# Designing a minibinder for the putative HNH nuclease YajD

The binder covers a mixed surface on YajD from Rhodobacterales: a helix bearing two arginines, and loops that display proline, leucine and valine, with glutamates nearby. All structures and binding outcomes here are predicted by computation, not measured.

Target: MIRKLCAAGGCSDLAEPGEPHCEYHAKRAAERRAEARAEAQRGEDAARNRRLYQDPAWKKAARLFLRKHPLCAECESVGLVEPATDVDHIEPHRGDRALFWRRSNWQPLCHPCHSRKTAREVWHSKGGCPKN

Starting binder, 76 residues: MTKLERQAKKILESLLSLSDEKIDLDPDEFIRAVSSSSGSKEDMLKTARKMAEEHNSPDLYEIAEVIAKFMARYKQ

A model of the two together, with the target as the first chain:
Amino acid sequence: MIRKLCAAGGCSDLAEPGEPHCEYHAKRAAERRAEARAEAQRGEDAARNRRLYQDPAWKKAARLFLRKHPLCAECESVGLVEPATDVDHIEPHRGDRALFWRRSNWQPLCHPCHSRKTAREVWHSKGGCPKN
Amino acid sequence: MTKLERQAKKILESLLSLSDEKIDLDPDEFIRAVSSSSGSKEDMLKTARKMAEEHNSPDLYEIAEVIAKFMARYKQ
């Protein structure tokens, strides 16, 4: 049986039978494809998220919500009075339109509290459980 | 300005910034007028509504009620 050389530039190993690459370069190619797919998925997720916030109805709905709920909920819970400036999604919607628009999933926050909550959510998704 | 008045002013300015309407309101004058109303929640609401009506602004009418209710709640 004649075996071909690995197709990777500069590689002198034999390719696996029926494959273009040796075992080492086949693994590297698979890893690069997996990384490319993961990056594409992150881009699609980000685009979906941007479209939700870009909806003109969101700015209007958020503004009406803040008029009805003018105080930061987190500040109020510790006895402080601060104006709310952001509508926060209590449970991160992760691009889910139904969860994004669920009024029971909204709370009024000042910008510092909202930023801290967002940072906590990012931290947990990076270093924590793959769930949520 | 009292602590309550400063808090009310912060809320008022935040709510005004959320409006698309061009509202020519002096926040200090508004807060002082509502705060100076004699004693009751109803007097504060009445003063806030009157000032909002003078500006012919639906957004300010709603904002004024929010501010008056806030100040009345914490006055006691």

The binder touches the target mainly through helices 1 and 4. Each design below is made from the best design so far and compared with it.

## Helix 1 and the target's arginines

Q7Y: keep or toss, binding-wise?

Prediction: Toss; computed binding worsens. The binder's Gln7, in helix 1, rests against the target's Val81. Tyrosine could in principle cover that nonpolar side chain, but the variant has no reliable pose, so the cause is unclear.

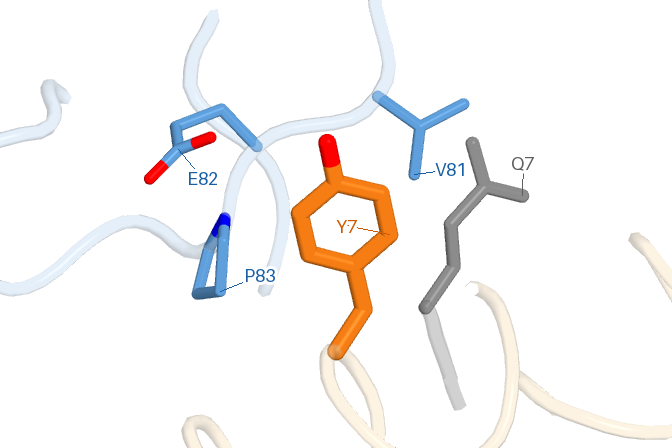
Q7Y near the target's Val81, Glu82 and Pro83, with the old side chain gray, the new one orange and target residues blue. The close-ups each come from a single predicted structure, whose polar contacts are dashed; some don't hold up in repeat predictions, and the text doesn't count them.

Is the S14D and D20S variant a weaker or stronger partner for the target?

Prediction: Weaker, it appears. The binder's Ser14 lies against the target's Pro83, and its loop residue Asp20 forms a salt bridge with Arg63. The variant cannot be placed with confidence. Putting a charge beside proline or removing one from beside arginine could be responsible.

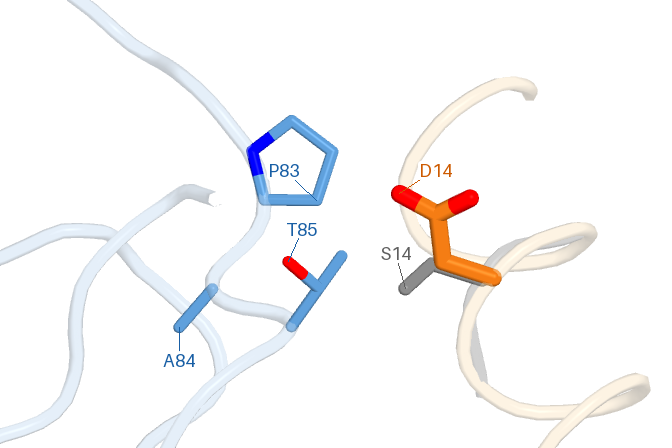
S14D, laid onto the earlier pose, with the target's Pro83, Ala84 and Thr85.

Is E62Q likely to strengthen binding?

Prediction: No, it is probably neutral, and Glu62 stays. This helix 4 residue trades a salt bridge with the target's Arg67 for a hydrogen bond, suggesting that an uncharged polar partner can suffice.

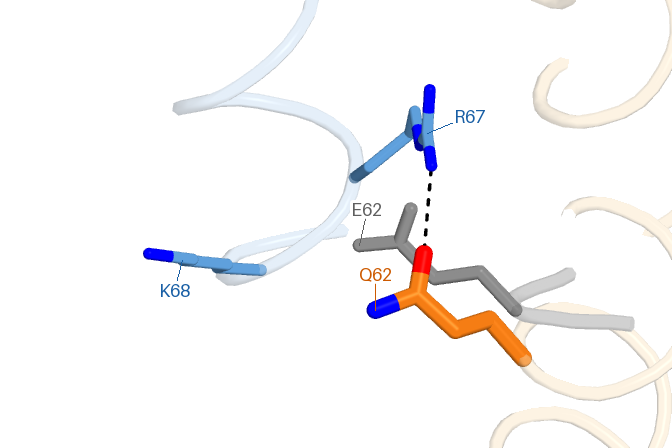
E62Q with the target's Arg67 and Lys68.

Do S14Y and L18Q together reduce the binder's affinity?

Prediction: Yes, they are expected to reduce it. The binder's Leu18 touches the target's Arg63 and Leu66 and makes a backbone hydrogen bond to Arg63. The variant has no dependable pose. Tyrosine may crowd Pro83, but neither substitution can be singled out.

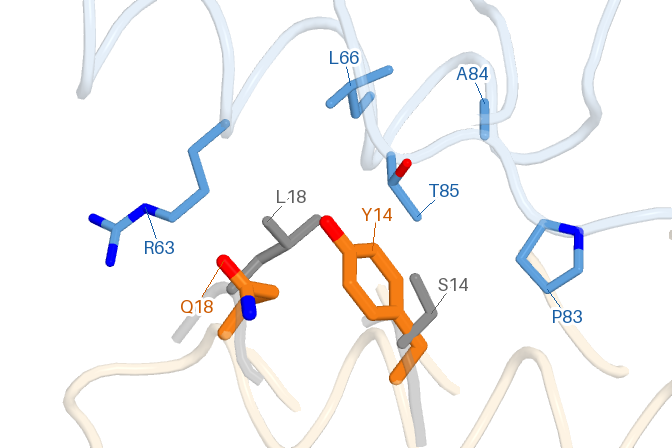
S14Y and L18Q with the target's Arg63, Leu66, Pro83, Ala84 and Thr85.

Which word fits binding with L18D and V66D: stronger or weaker?

Prediction: Weaker, by a wide computed margin. The binder's Leu18 and Val66 meet the target's Leu66 and Pro70, respectively, and no convincing pose survives their replacement. Shedding water from two carboxylates against nonpolar surface is probably costly.

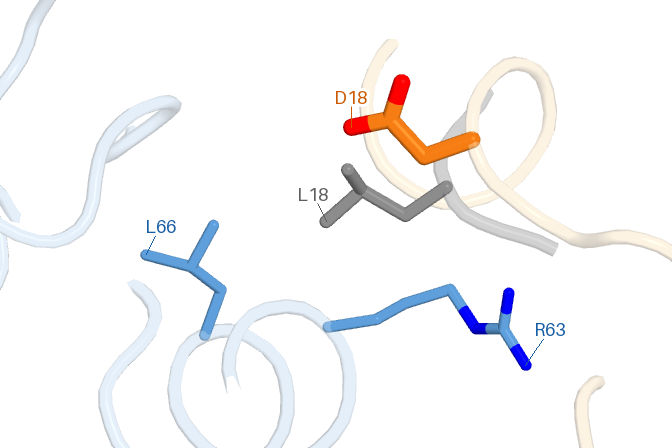
L18D, laid onto the earlier pose, with the target's Arg63 and Leu66.

## The target's Glu76 and Leu71

Does Y74R affect how the binder binds?

Prediction: It seems to; modelled binding improves. The binder's Tyr74, in helix 4, only grazes the target's Glu76, whereas arginine forms a salt bridge with it. The complementary charge plausibly explains the gain, and this becomes the best design so far.

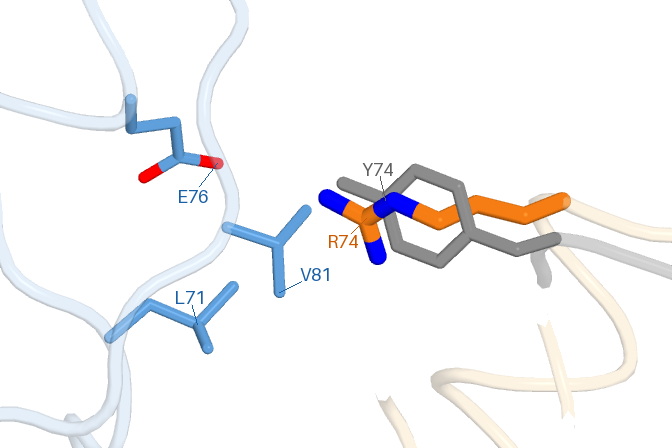
Y74R with the target's Leu71, Glu76 and Val81.

I11N with R74L: keep or toss?

Prediction: Toss; computed binding is far worse. The binder's Ile11, in helix 1, sits against the target's Leu71. Asparagine makes that position polar, while leucine at 74 cannot pair with Glu76. Either could contribute to the lack of a trustworthy pose.

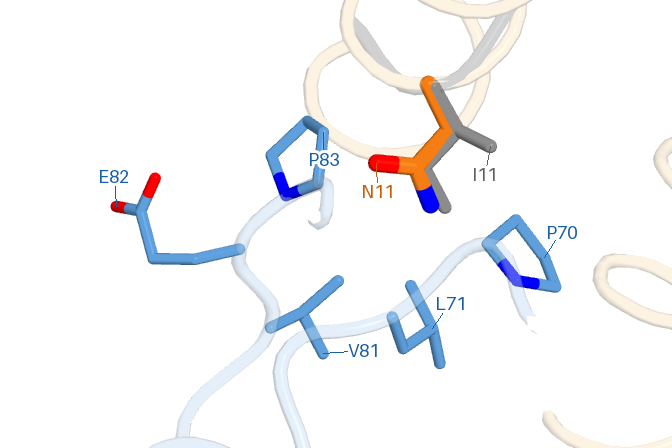
I11N, laid onto the earlier pose, with the target's Pro70, Leu71, Val81 and Pro83.

Does I11M alone make a weaker or stronger partner?

Prediction: Weaker, it appears. Methionine is nonpolar too, yet the contact with the target's Leu71 gives way to an uncertain pose. Isoleucine's compact, branched shape may matter as well as its hydrophobicity.

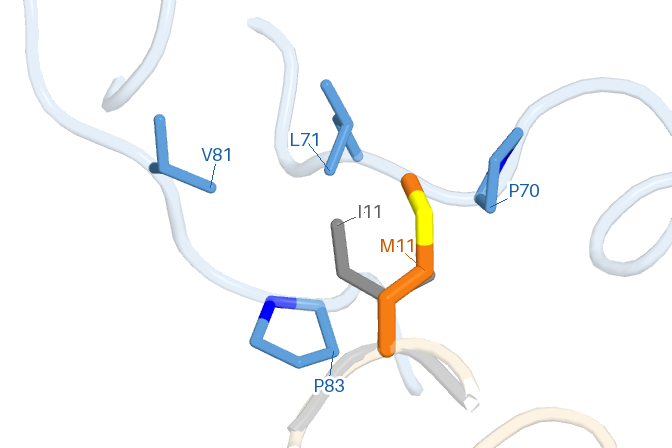
I11M, laid onto the earlier pose, with the target's Pro70, Leu71, Val81 and Pro83.

## The loop from Val81 to Pro83, and Arg67

Are K10R and D59E likely to strengthen binding?

Prediction: Yes, likely, and both carry forward. In helix 1, Arg10 retains lysine's salt bridge with the target's Glu82 and its contact with Pro83. In helix 4, Glu59 keeps aspartate's bridge to Arg67 and also lies against that side chain, as the binder's Ile63 now does. Longer side chains of unchanged charge may fit more closely, though this pair does not reveal which matters.

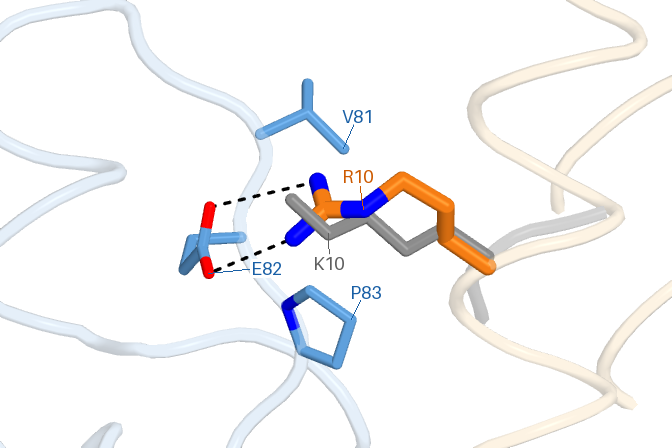
K10R with the target's Val81, Glu82 and Pro83.

Do I11M and E62R reduce affinity?

Prediction: Yes, expected affinity falls sharply. Methionine again replaces the isoleucine touching the target's Leu71, and the binder's Glu62, a partner of Arg67, becomes positive. No pose is reliable. Repulsion between arginines probably adds to the cost seen with I11M alone.

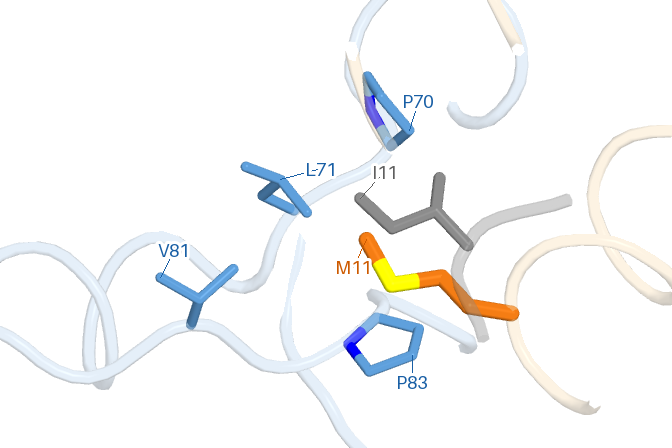
I11M with the target's Pro70, Leu71, Val81 and Pro83.

Is binding with S14G stronger or weaker?

Prediction: Much weaker in the model. Glycine makes no steady target contact where serine touched Pro83, and the binder's Leu15 loses its contact with Pro70. Glycine also favors helices poorly, so the substitution may loosen helix 1 as well as leave a gap.

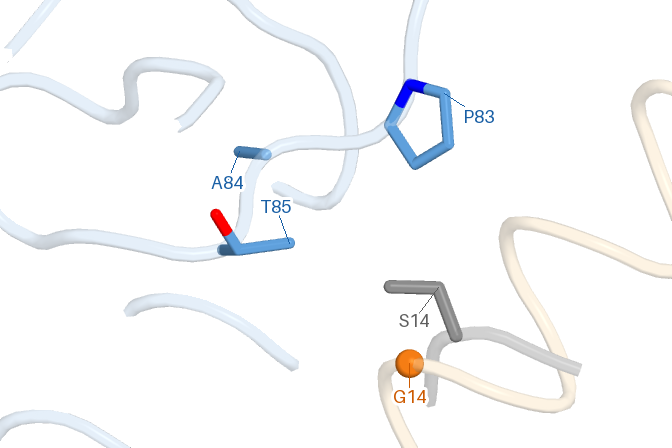
S14G with the target's Pro83, Ala84 and Thr85.

Do Q7F and F70Q change binding?

Prediction: They seem to; computed binding weakens greatly. The binder's Phe7 reaches the target's Leu71 and Pro83 in addition to Val81, and Arg74 gains contact with Val81. In helix 4, however, Gln70 touches only Leu71, where phenylalanine also covered Val81, and Leu15 leaves the target's Pro70. The new contacts apparently do not make up for the losses, though neither substitution is isolated.

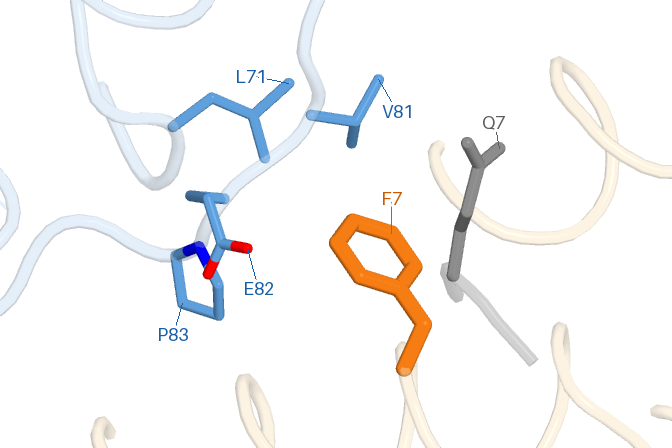
Q7F with the target's Leu71, Val81, Glu82 and Pro83.

R10V with E62M: keep or toss?

Prediction: Toss; modelled binding is far worse. The binder's Val10 still touches the target's Pro83, and Met62 lies against Arg67, but the salt bridges to Glu82 and Arg67 vanish. Arg74 regains its intermittent bridge to Glu76, to little avail. Since E62Q is tolerated, the lost Glu82 pairing is a reasonable suspect, although methionine also gives up hydrogen bonding to Arg67.

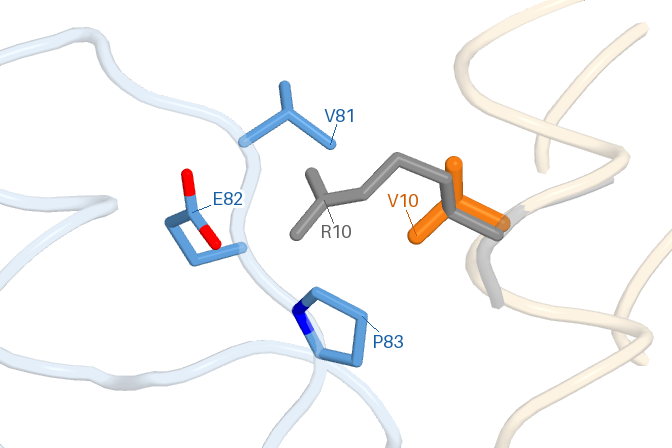
R10V with the target's Val81, Glu82 and Pro83.

## The target's arginine helix and neighboring loops

Is the L18D and R74I variant a weaker or stronger partner?

Prediction: Far weaker, it appears. In the best design so far, the binder's Leu18 contacts the target's Leu66, while Arg74 only brushes Leu71 and Glu76. The variant's placement is uncertain. Aspartate beside leucine and the loss of positive charge near Glu76 are both plausible costs.

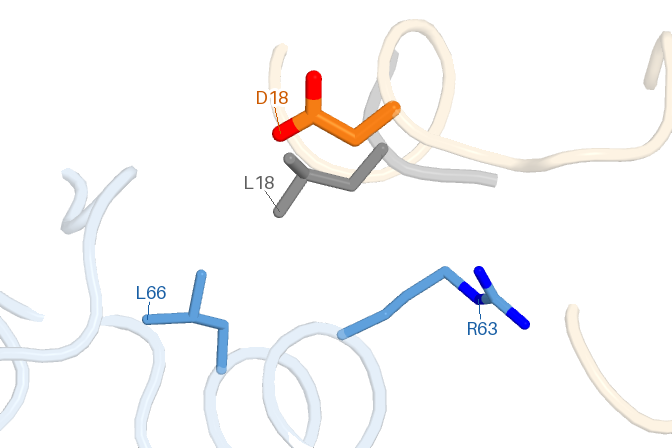
L18D, laid onto the earlier pose, with the target's Arg63 and Leu66.

Are L15Q and L18Q likely to strengthen binding?

Prediction: Yes, likely, and both are kept. These helix 1 leucines touched the target's Pro70 and Leu66, respectively. Gln15 now makes two hydrogen bonds to Arg63, one involving backbone, and another to the backbone of Leu66. Gln18 rests on Arg63 and hydrogen bonds to the backbone of Ala84.

Glutamine can both donate and accept hydrogen bonds, and this network seems to outweigh the loss of the binder's Asp20 bridge to Arg63. L18Q fared worse alongside S14Y, so its value may depend on its neighbors.

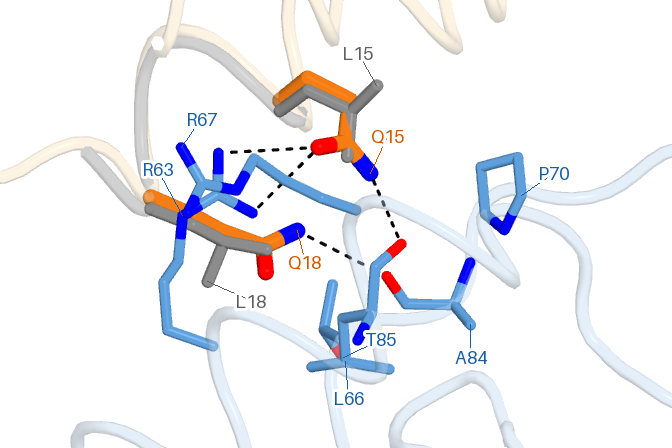
L15Q and L18Q with the target's Arg63, Leu66, Arg67, Pro70 and Ala84.

Does E59D reduce affinity?

Prediction: No, expected affinity is about the same, and Glu59 stays. Glutamate bridges the target's Arg63 and Arg67 and lies against the latter; aspartate keeps only the Arg67 bridge. The binder's Gln15 and Gln18 lose their Arg63 contacts, but Asp20 bridges it again, while Gln15 and Val66 pick up Arg67. This reshuffling may compensate. It also hints that K10R mattered more in the earlier pair, though the surroundings have since changed.

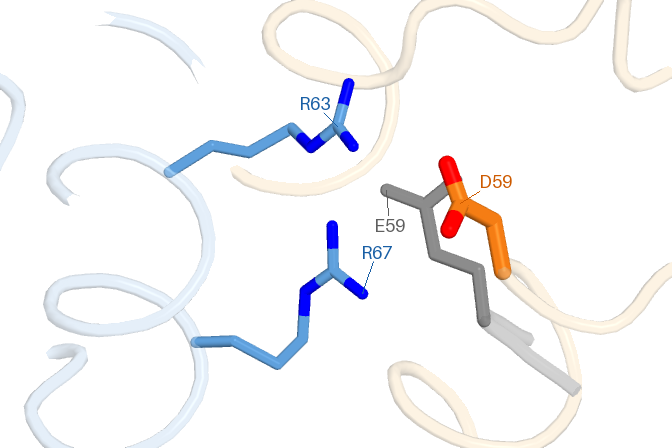
E59D with the target's Arg63 and Arg67.

Which describes binding with S14F and I63W: stronger or weaker?

Prediction: Much weaker, as computed. The binder's Ser14 touches the target's Pro83, and its Ile63 touches Arg67. With large rings at both positions, no credible pose emerges. Crowding at either is a possible cause.

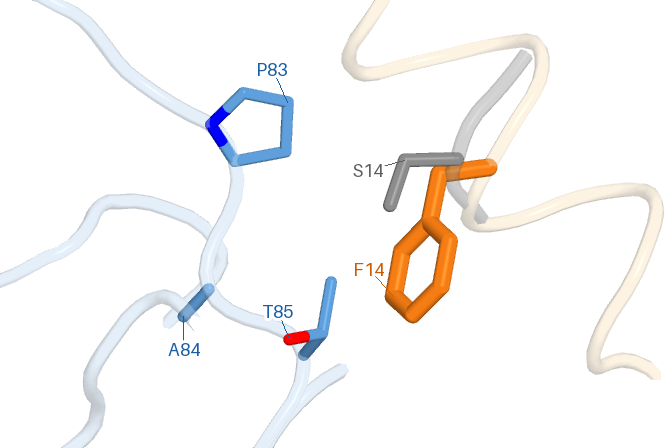
S14F with the target's Pro83, Ala84 and Thr85.

Do R10N and F70M affect binding?

Prediction: They seem to; modelled binding drops steeply, and the pose becomes uncertain. Asparagine cannot reproduce Arg10's salt bridge to the target's Glu82, and flexible methionine may cover Leu71 and Val81 less well than the binder's Phe70. Their shares of the loss are unknown.

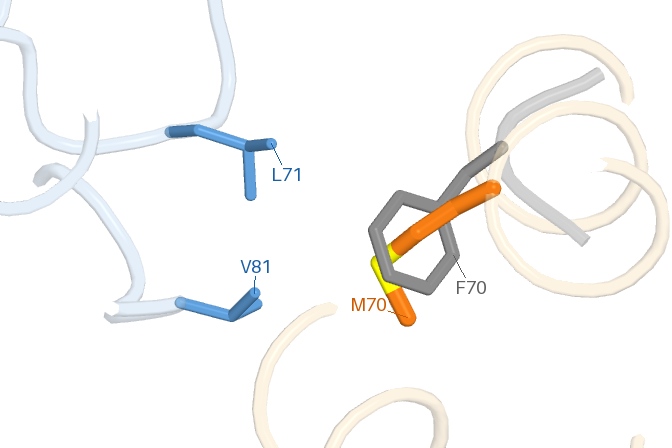
F70M with the target's Leu71 and Val81.

## What this surface asks of a binder

The best design overall carries K10R, L15Q, L18Q, D59E and Y74R. It is predicted to bind far better than the starting design, with a confidently modelled interface.

Final binder: MTKLERQAKRILESQLSQSDEKIDLDPDEFIRAVSSSSGSKEDMLKTARKMAEEHNSPELYEIAEVIAKFMARRKQ

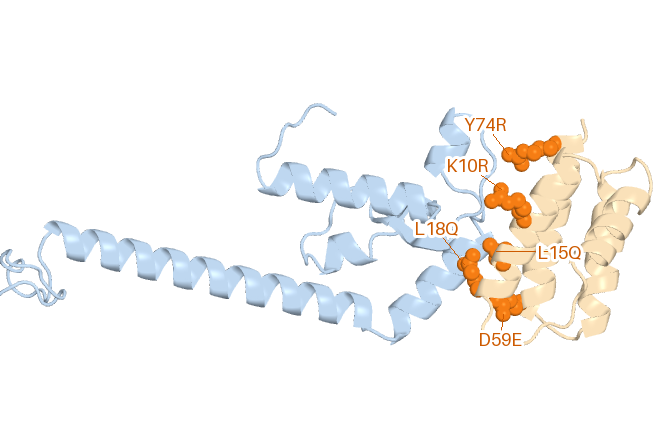
The final complex, with the target pale blue, the binder pale orange and side chains that differ from the start as orange spheres.

The predictions favor a nonpolar center, with the binder's Ile11 and Phe70 on the target's Leu71, Phe70 also on Val81, and Val66 on Pro70. At the loop, they favor keeping the binder's Gln7 beside Val81 and small Ser14 against Pro83.

Around that center, they favor complementary polar groups: arginine at binder position 10 for Glu82, paired glutamines at 15 and 18 for Arg63 and nearby backbone, and either acid at 59 for Arg67. That arginine also takes glutamate or glutamine at 62, with Ile63 alongside. Arg74 is favored near Glu76, although its salt bridge is not a steady part of the final interface.

The predictions argue against tyrosine at binder position 7, methionine at 11 and glycine at 14. With less certainty, because the evidence comes from paired substitutions, they also disfavor large rings at 14 or 63, aspartate at 14, 18 or 66, positive charge at 62, replacing Phe70, and removing the positive charge at 10 or 74.